# Nanobody variants against an Asp23/Gls24 family protein

The target is an Asp23/Gls24 family envelope stress response protein from Bacillota.

Target sequence: MAEYKQYITQIQENGSVMISEDVVATIVAHALSEVEGVGSLGIKPGVSIADFANKKNWGKGLKILIAEDNTLTIECGIMVCYGYSVVDVAKDVQAAVTASVESITGTKVESVSVNVCGIVHK

Starting nanobody, numbered sequentially along the chain: DVQLVESGGGLVQPGGSLRLSCAASGFSFSAFNMGWFRQAPGKEREFIGAIKYDGRRTYYAVSEKGRFTISRDNSKNTLYLQMNSLRPEDTAVYYCAASAVPSLRGFPESFVDYWGQGTLVTVSS

The predicted pose of the binder on its target:
């Protein structure tokens, strides 16, 4: 059984570096967890970084496309904490995901789409 | 390919003003929180202040309250530091810094992703 896995491929002097979509997913999950006002990763409360980044859960809150030119398109879902501006949190998520993925992988993020799936009450 | 280039440093008299610029290239400037640090001779590098990726909030070290203003122009990929009422103690190399970390509390050096080369400011009679 073969599964297709996307990679960022960087040609270097002494070979190549391949960064898997799983690494990108982990970076995204971590970035989301650090944004103030994000109450949960994905479409329901209590999702861990590891579970959110796991590819079996991508249809529920994360989608990553790595294009042939190594540019990235990311769609991610969050739940926002009650009392926070949904729009401001979404903008903060877009910036944090873009900056984190670019700084760690060295690759351009074309877009980050944020789906606010609900509110987490205290 | 990432570059942060500070400019605007130089010699200024006590009580004077100076505006530093930091030109950014090679990364998505408008997605990064930005900060200013300085290092006086013989001292550890110290945090001056930081500004959110979209410019809506700024944070300053307590010791610099009221004299320095941080701003950014995302259309020009440029960060600024306006320094007023300069004192000889402000003599230092001033560094521009970029961080992907979303929470901007204190802007620790360990969370800095990119550093500039620095620009020297000398405050002397």

All structures and outcomes described here are computed predictions, and none has been checked by experiment.

## Alanine 31 to serine

The first candidate changes alanine 31 to serine in CDR1 and is predicted to bind worse than the starting design, which remains the reference. Ala31 rests against the target's Ala95 and Thr98, whereas the serine variant has no reliably modelled binding position. A hydroxyl is probably a poor fit for this small, largely nonpolar contact.

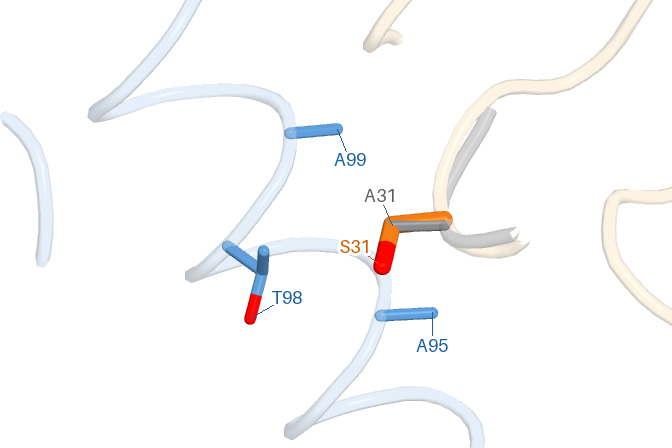
Alanine 31 to serine, with the old side chain in gray, the new one in orange, and target residues Ala95, Thr98 and Ala99 in blue. In every panel, a dashed line is a polar contact in that particular model; the text goes by what most predictions agree on, which may be fewer bonds.

## Lysine 52 to leucine and tyrosine 114 to phenylalanine

Changing lysine 52 to leucine in CDR2 and tyrosine 114 to phenylalanine in CDR3 gives a candidate predicted to bind far worse, and neither replacement is kept. In the reference, Lys52 only grazes the target's Asp92, and Tyr114 lies against its Ser103. The candidate cannot be placed with confidence, and the loss of the charge cannot be separated from the loss of the hydroxyl.

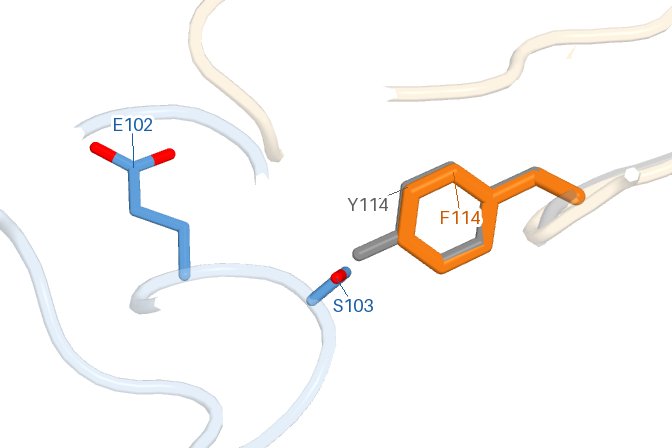
Tyrosine 114 to phenylalanine, overlaid on the reference pose near target Glu102 and Ser103.

## Serine 28 to asparagine

With serine 28 changed to asparagine in CDR1, the nanobody is predicted to bind far worse, so the reference stands. Ser28 hydrogen-bonds to the target's Glu102 through both backbone and side chain. No dependable complex emerges with asparagine, which is also polar but may be too long to preserve that arrangement.

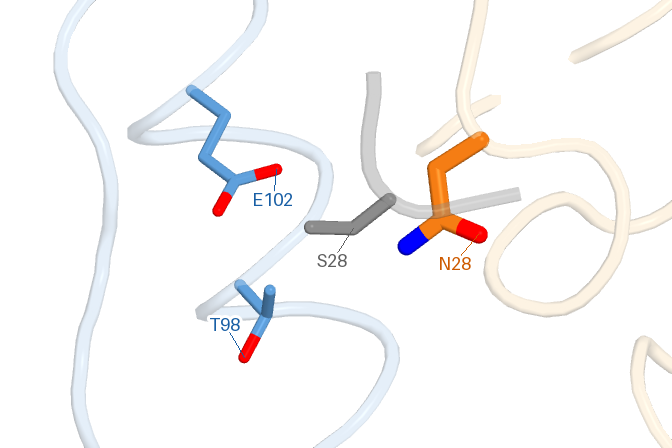
Serine 28 to asparagine, beside target Thr98 and Glu102.

## Arginine 57 to serine

The replacement of arginine 57 with serine in CDR2 yields a candidate that is predicted to bind better and becomes the reference. Neither residue makes lasting contact with the target, but nearby Lys52 gains a salt bridge to target Asp92, and the binder's Arg56 gains one to target Asp88. The effect appears indirect: removing a bulky positive neighbor may let these side chains settle toward the acidic patch.

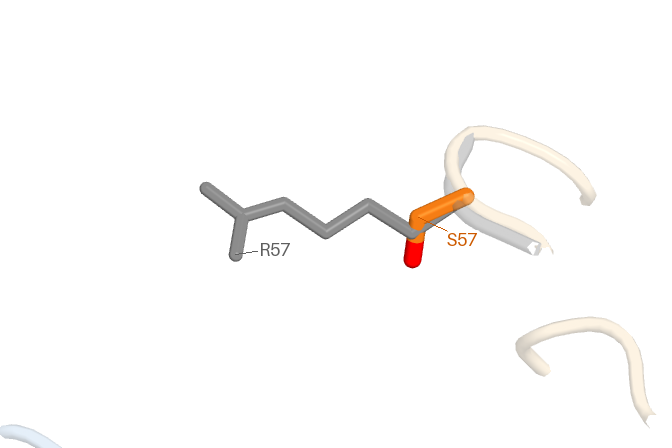
Arginine 57 to serine, with no target residue close enough to be drawn.

## Lysine 52 to histidine and tyrosine 53 to histidine

This candidate changes both lysine 52 and tyrosine 53 to histidine in CDR2. It is predicted to bind far worse and is dropped. In the reference, Lys52 pairs with target Asp92, while Tyr53 sits against target Asp92 and Ala95 and hydrogen-bonds to the Asp92 side chain and the backbone of Lys91 and Asp92. Histidine, shorter and mostly uncharged, probably fills neither role, although the candidate's placement is uncertain and either replacement could be responsible.

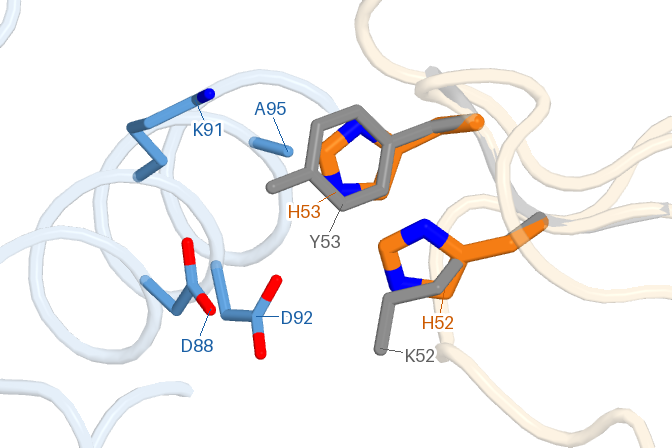
Lysine 52 and tyrosine 53 to histidine, overlaid on the reference pose with target Asp88, Lys91, Asp92 and Ala95.

## Serine 28 to aspartate

Far worse binding is predicted when serine 28 is changed to aspartate, and serine is retained. Its hydroxyl can donate a hydrogen bond to the target's Glu102, which a charged aspartate cannot do. Repulsion between the carboxylates may add to the cost, though there is no trustworthy bound structure to show it.

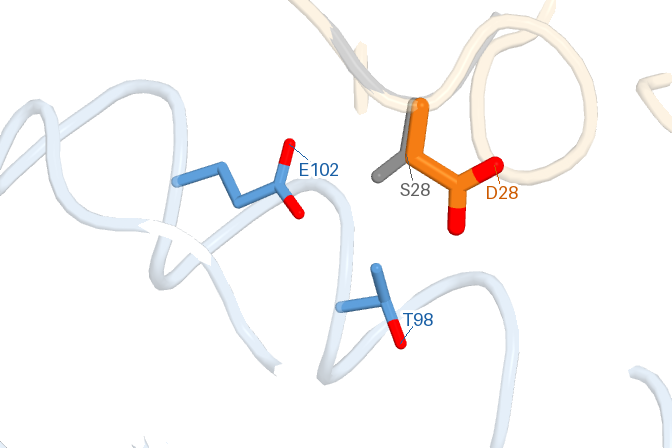
Serine 28 to aspartate, superimposed on the reference pose near target Thr98 and Glu102.

## Serine 28 to tyrosine

A candidate changing serine 28 to tyrosine is also predicted to bind far worse and is set aside. The hydrogen bonding to target Glu102 gives way to a poorly defined complex, even though tyrosine retains a hydroxyl. Asparagine, aspartate and tyrosine are all larger than serine, which suggests that a small side chain is needed for the binder's backbone to approach the glutamate.

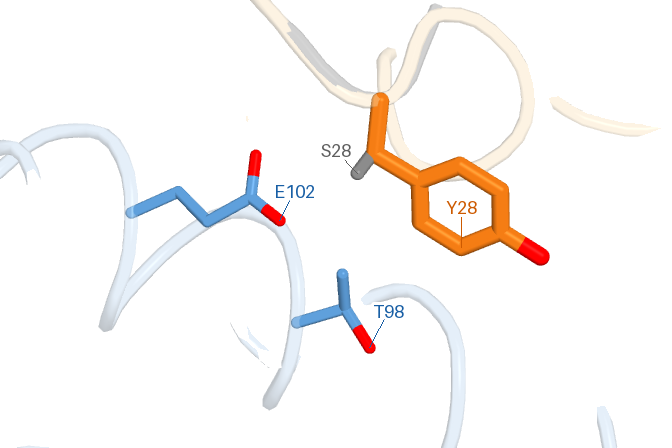
Serine 28 to tyrosine, laid onto the reference pose beside target Thr98 and Glu102.

## Tyrosine 114 to glycine

Changing tyrosine 114 to glycine leaves the nanobody predicted to bind far worse, and the reference is unchanged. The ring that lies against target Ser103 is removed, and no clear binding mode remains. Glycine may also loosen the end of CDR3, so the cost need not come from that contact alone.

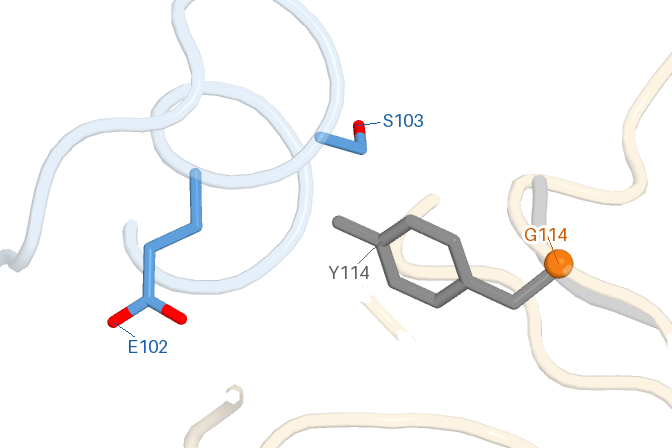
Tyrosine 114 to glycine, overlaid on the reference pose with target Glu102 and Ser103.

## Lysine 52 to histidine and tyrosine 114 to lysine

The next candidate combines lysine 52 to histidine with tyrosine 114 to lysine. It is predicted to bind far worse and is not carried forward. The original residues supply a salt bridge to target Asp92 and packing against target Ser103, respectively, while the new ones cannot be located reliably. Neither replacement is tested alone, so their shares of the loss are unknown.

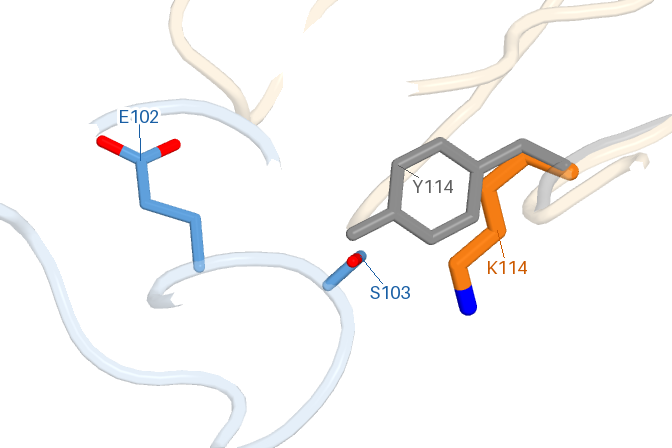
Tyrosine 114 to lysine, superimposed on the reference pose near target Glu102 and Ser103.

## Phenylalanine 32 to arginine

When phenylalanine 32 is changed to arginine in CDR1, the candidate is predicted to bind far worse, so phenylalanine stays. Its ring covers Ala99 and Ser103, a turn apart on a target helix. The arginine variant finds no convincing position, plausibly because these small, uncharged residues suit a flat hydrophobic partner better than a flexible, charged one.

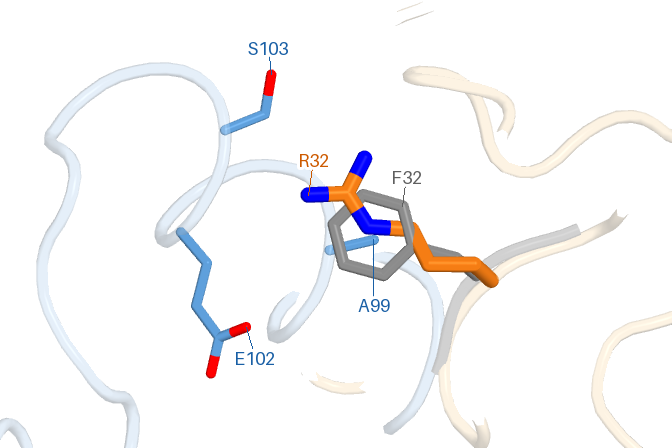
Phenylalanine 32 to arginine, with target Ala99, Glu102 and Ser103.

## Proline 108 to threonine

Better binding is predicted for proline 108 to threonine in CDR3, and this candidate, which also carries Ser57, becomes the reference. Neither proline nor threonine touches the target consistently. The salt bridges from Lys52 to target Asp92 and from Arg56 to target Asp88 disappear, so they seem dispensable. The contacts do not explain the gain.

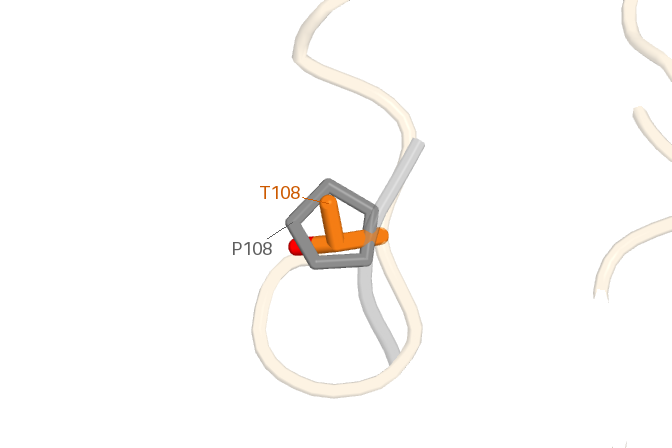
Proline 108 to threonine, with no target residue near enough to appear.

## Alanine 100 to leucine

The candidate changing alanine 100 to leucine in CDR3 is predicted to bind far worse and is discarded. The binder's Ala100 meets the target's Ala99, whereas no well-defined complex is obtained with leucine. Such a close approach between alanines probably leaves no room for a branched side chain, even a hydrophobic one.

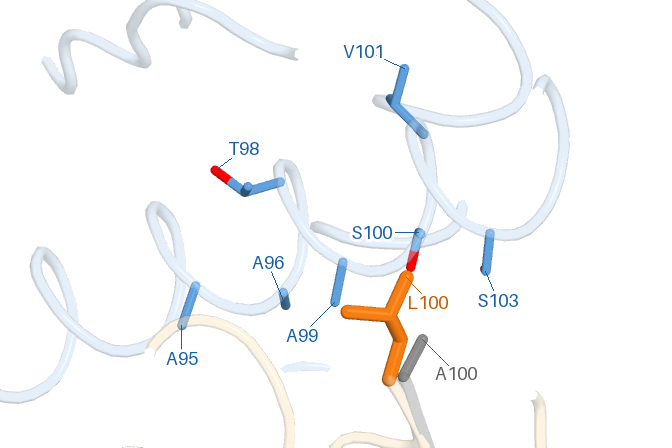
Alanine 100 to leucine, overlaid on the reference pose among target residues including Ala96, Ala99 and Ser100.

## Tyrosine 53 to aspartate

With tyrosine 53 changed to aspartate, the nanobody is predicted to bind far worse, and the reference keeps its tyrosine. Tyr53 combines hydrogen bonds to target Lys91 and Asp92 with packing against Asp92 and Ala95. The variant's orientation is unresolved, but aspartate likely lacks the necessary reach and surface, and would bring a negative charge toward the target's Asp92.

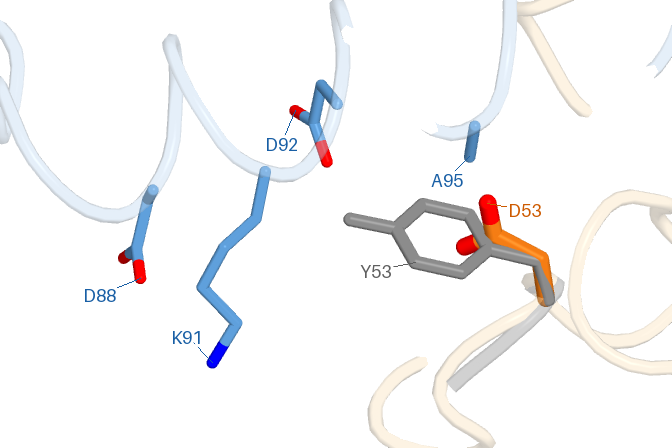
Tyrosine 53 to aspartate, laid onto the reference pose with target Asp88, Lys91, Asp92 and Ala95.

## Aspartate 113 to tyrosine

Changing aspartate 113 to tyrosine in CDR3 produces a candidate that is predicted to bind worse and is not adopted. Asp113 touches the target's Ser103, and tyrosine keeps that contact while extending to Ile104. The contacts do not account for the decline, but they show that broader packing need not improve a prediction.

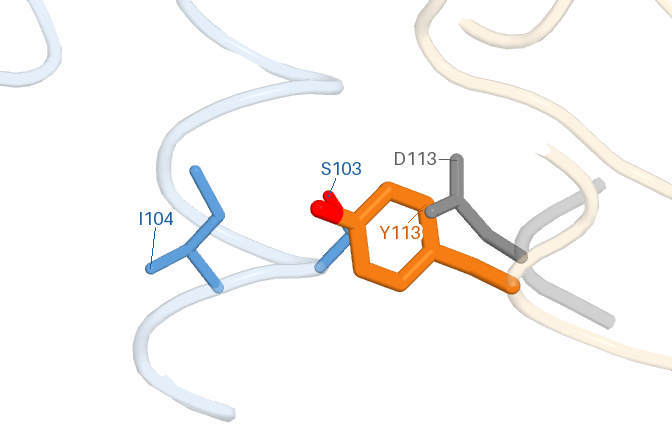
Aspartate 113 to tyrosine, beside target Ser103 and Ile104.

## Proline 102 to tyrosine and phenylalanine 111 to arginine

This candidate changes proline 102 to tyrosine and phenylalanine 111 to arginine, both in CDR3. It is predicted to bind better and takes over as the reference. Before the change, the binder's Pro102 touches only target Glu34. Tyr102 instead lies against the target's loop residues Val35 and Glu36 and its helical Asp92, hydrogen-bonding to the Glu36 backbone and to Asp92. Position 111 has no persistent target contact with either side chain. The tyrosine's bridging of loop and helix is a plausible source of the gain, but the paired change does not isolate it.

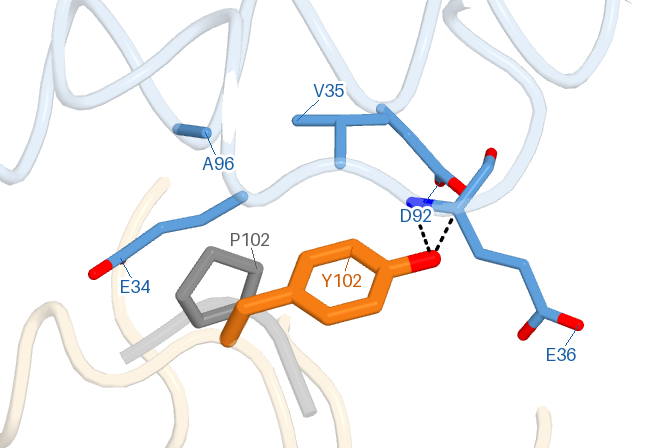
Proline 102 to tyrosine, with target Glu34, Val35, Glu36, Asp92 and Ala96.

## Tyrosine 102 to proline and glycine 106 to aspartate

Returning tyrosine 102 to proline while changing glycine 106 to aspartate in CDR3 gives a candidate predicted to bind about equally well, so the reference stands. Proline gives up the tyrosine's hydrogen bonds and rests against target Glu34, Val35 and Ala96. Position 106 makes no stable target contact before or after. Elsewhere, the binder's Arg111 gains a salt bridge to target Glu34, Ala100 reaches target Ser100, and Tyr114 regains contact with target Ser103. These interactions may offset the lost ones, and they leave open a contribution from Arg111 to the preceding gain.

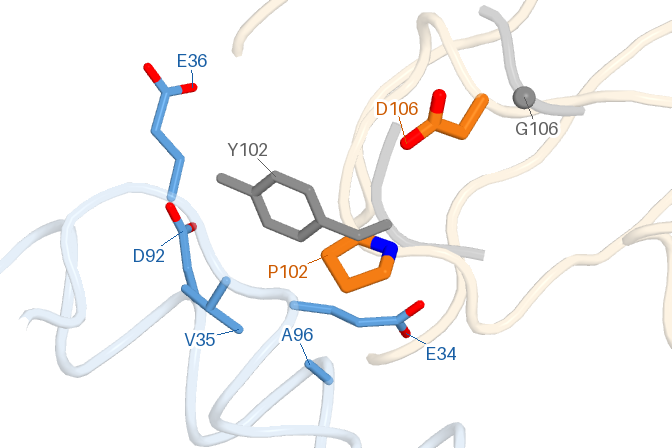
Tyrosine 102 to proline and glycine 106 to aspartate, with target Glu34, Val35, Glu36, Asp92 and Ala96.

## The combined replacements and what the predictions favor

The best design carries arginine 57 to serine, proline 102 to tyrosine, proline 108 to threonine and phenylalanine 111 to arginine. It is predicted to bind far better than the starting nanobody, and its interface is modelled with confidence.

Final sequence: DVQLVESGGGLVQPGGSLRLSCAASGFSFSAFNMGWFRQAPGKEREFIGAIKYDGRSTYYAVSEKGRFTISRDNSKNTLYLQMNSLRPEDTAVYYCAASAVYSLRGFTESRVDYWGQGTLVTVSS

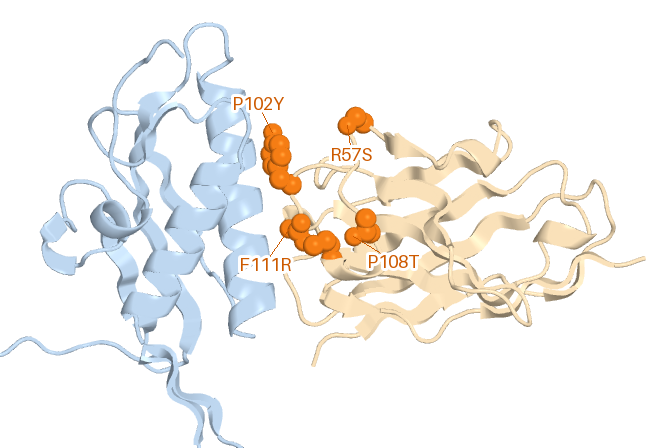
The whole final complex, with the target in pale blue, the binder in pale orange and the side chains that differ from the start as orange spheres.

The predictions favor a binder that fits closely along the target's helical surface from Lys91 to Ser103, with polar contacts near each end. At the target's Glu102, they favor a small hydrogen-bond donor, Ser28. At its Asp92, they favor Tyr53, which both packs and hydrogen-bonds, and the best design also retains a salt bridge from Arg56. Along the helix, the binder's small Ala31 and Ala100 and aromatic Phe32 suit the face formed by target Ala95, Thr98, Ala99 and Ser103.

In CDR3, the predictions favor keeping Asp113 and Tyr114, although Tyr114 is not a steady contact in the best design. Binder position 102 is more permissive: tyrosine links the target's loop and helix, but proline does about as well alongside Asp106 and Arg111. Ser57 and Thr108 are favored without steady contacts of their own, so loop positions outside the interface also merit attention.

The predictions disfavor larger side chains at binder positions 28 and 100, serine at 31, arginine at 32, aspartate at 53, tyrosine at 113 and removal of the side chain at 114. Lys52 is replaced only in combination with other changes, so its own requirements remain unresolved.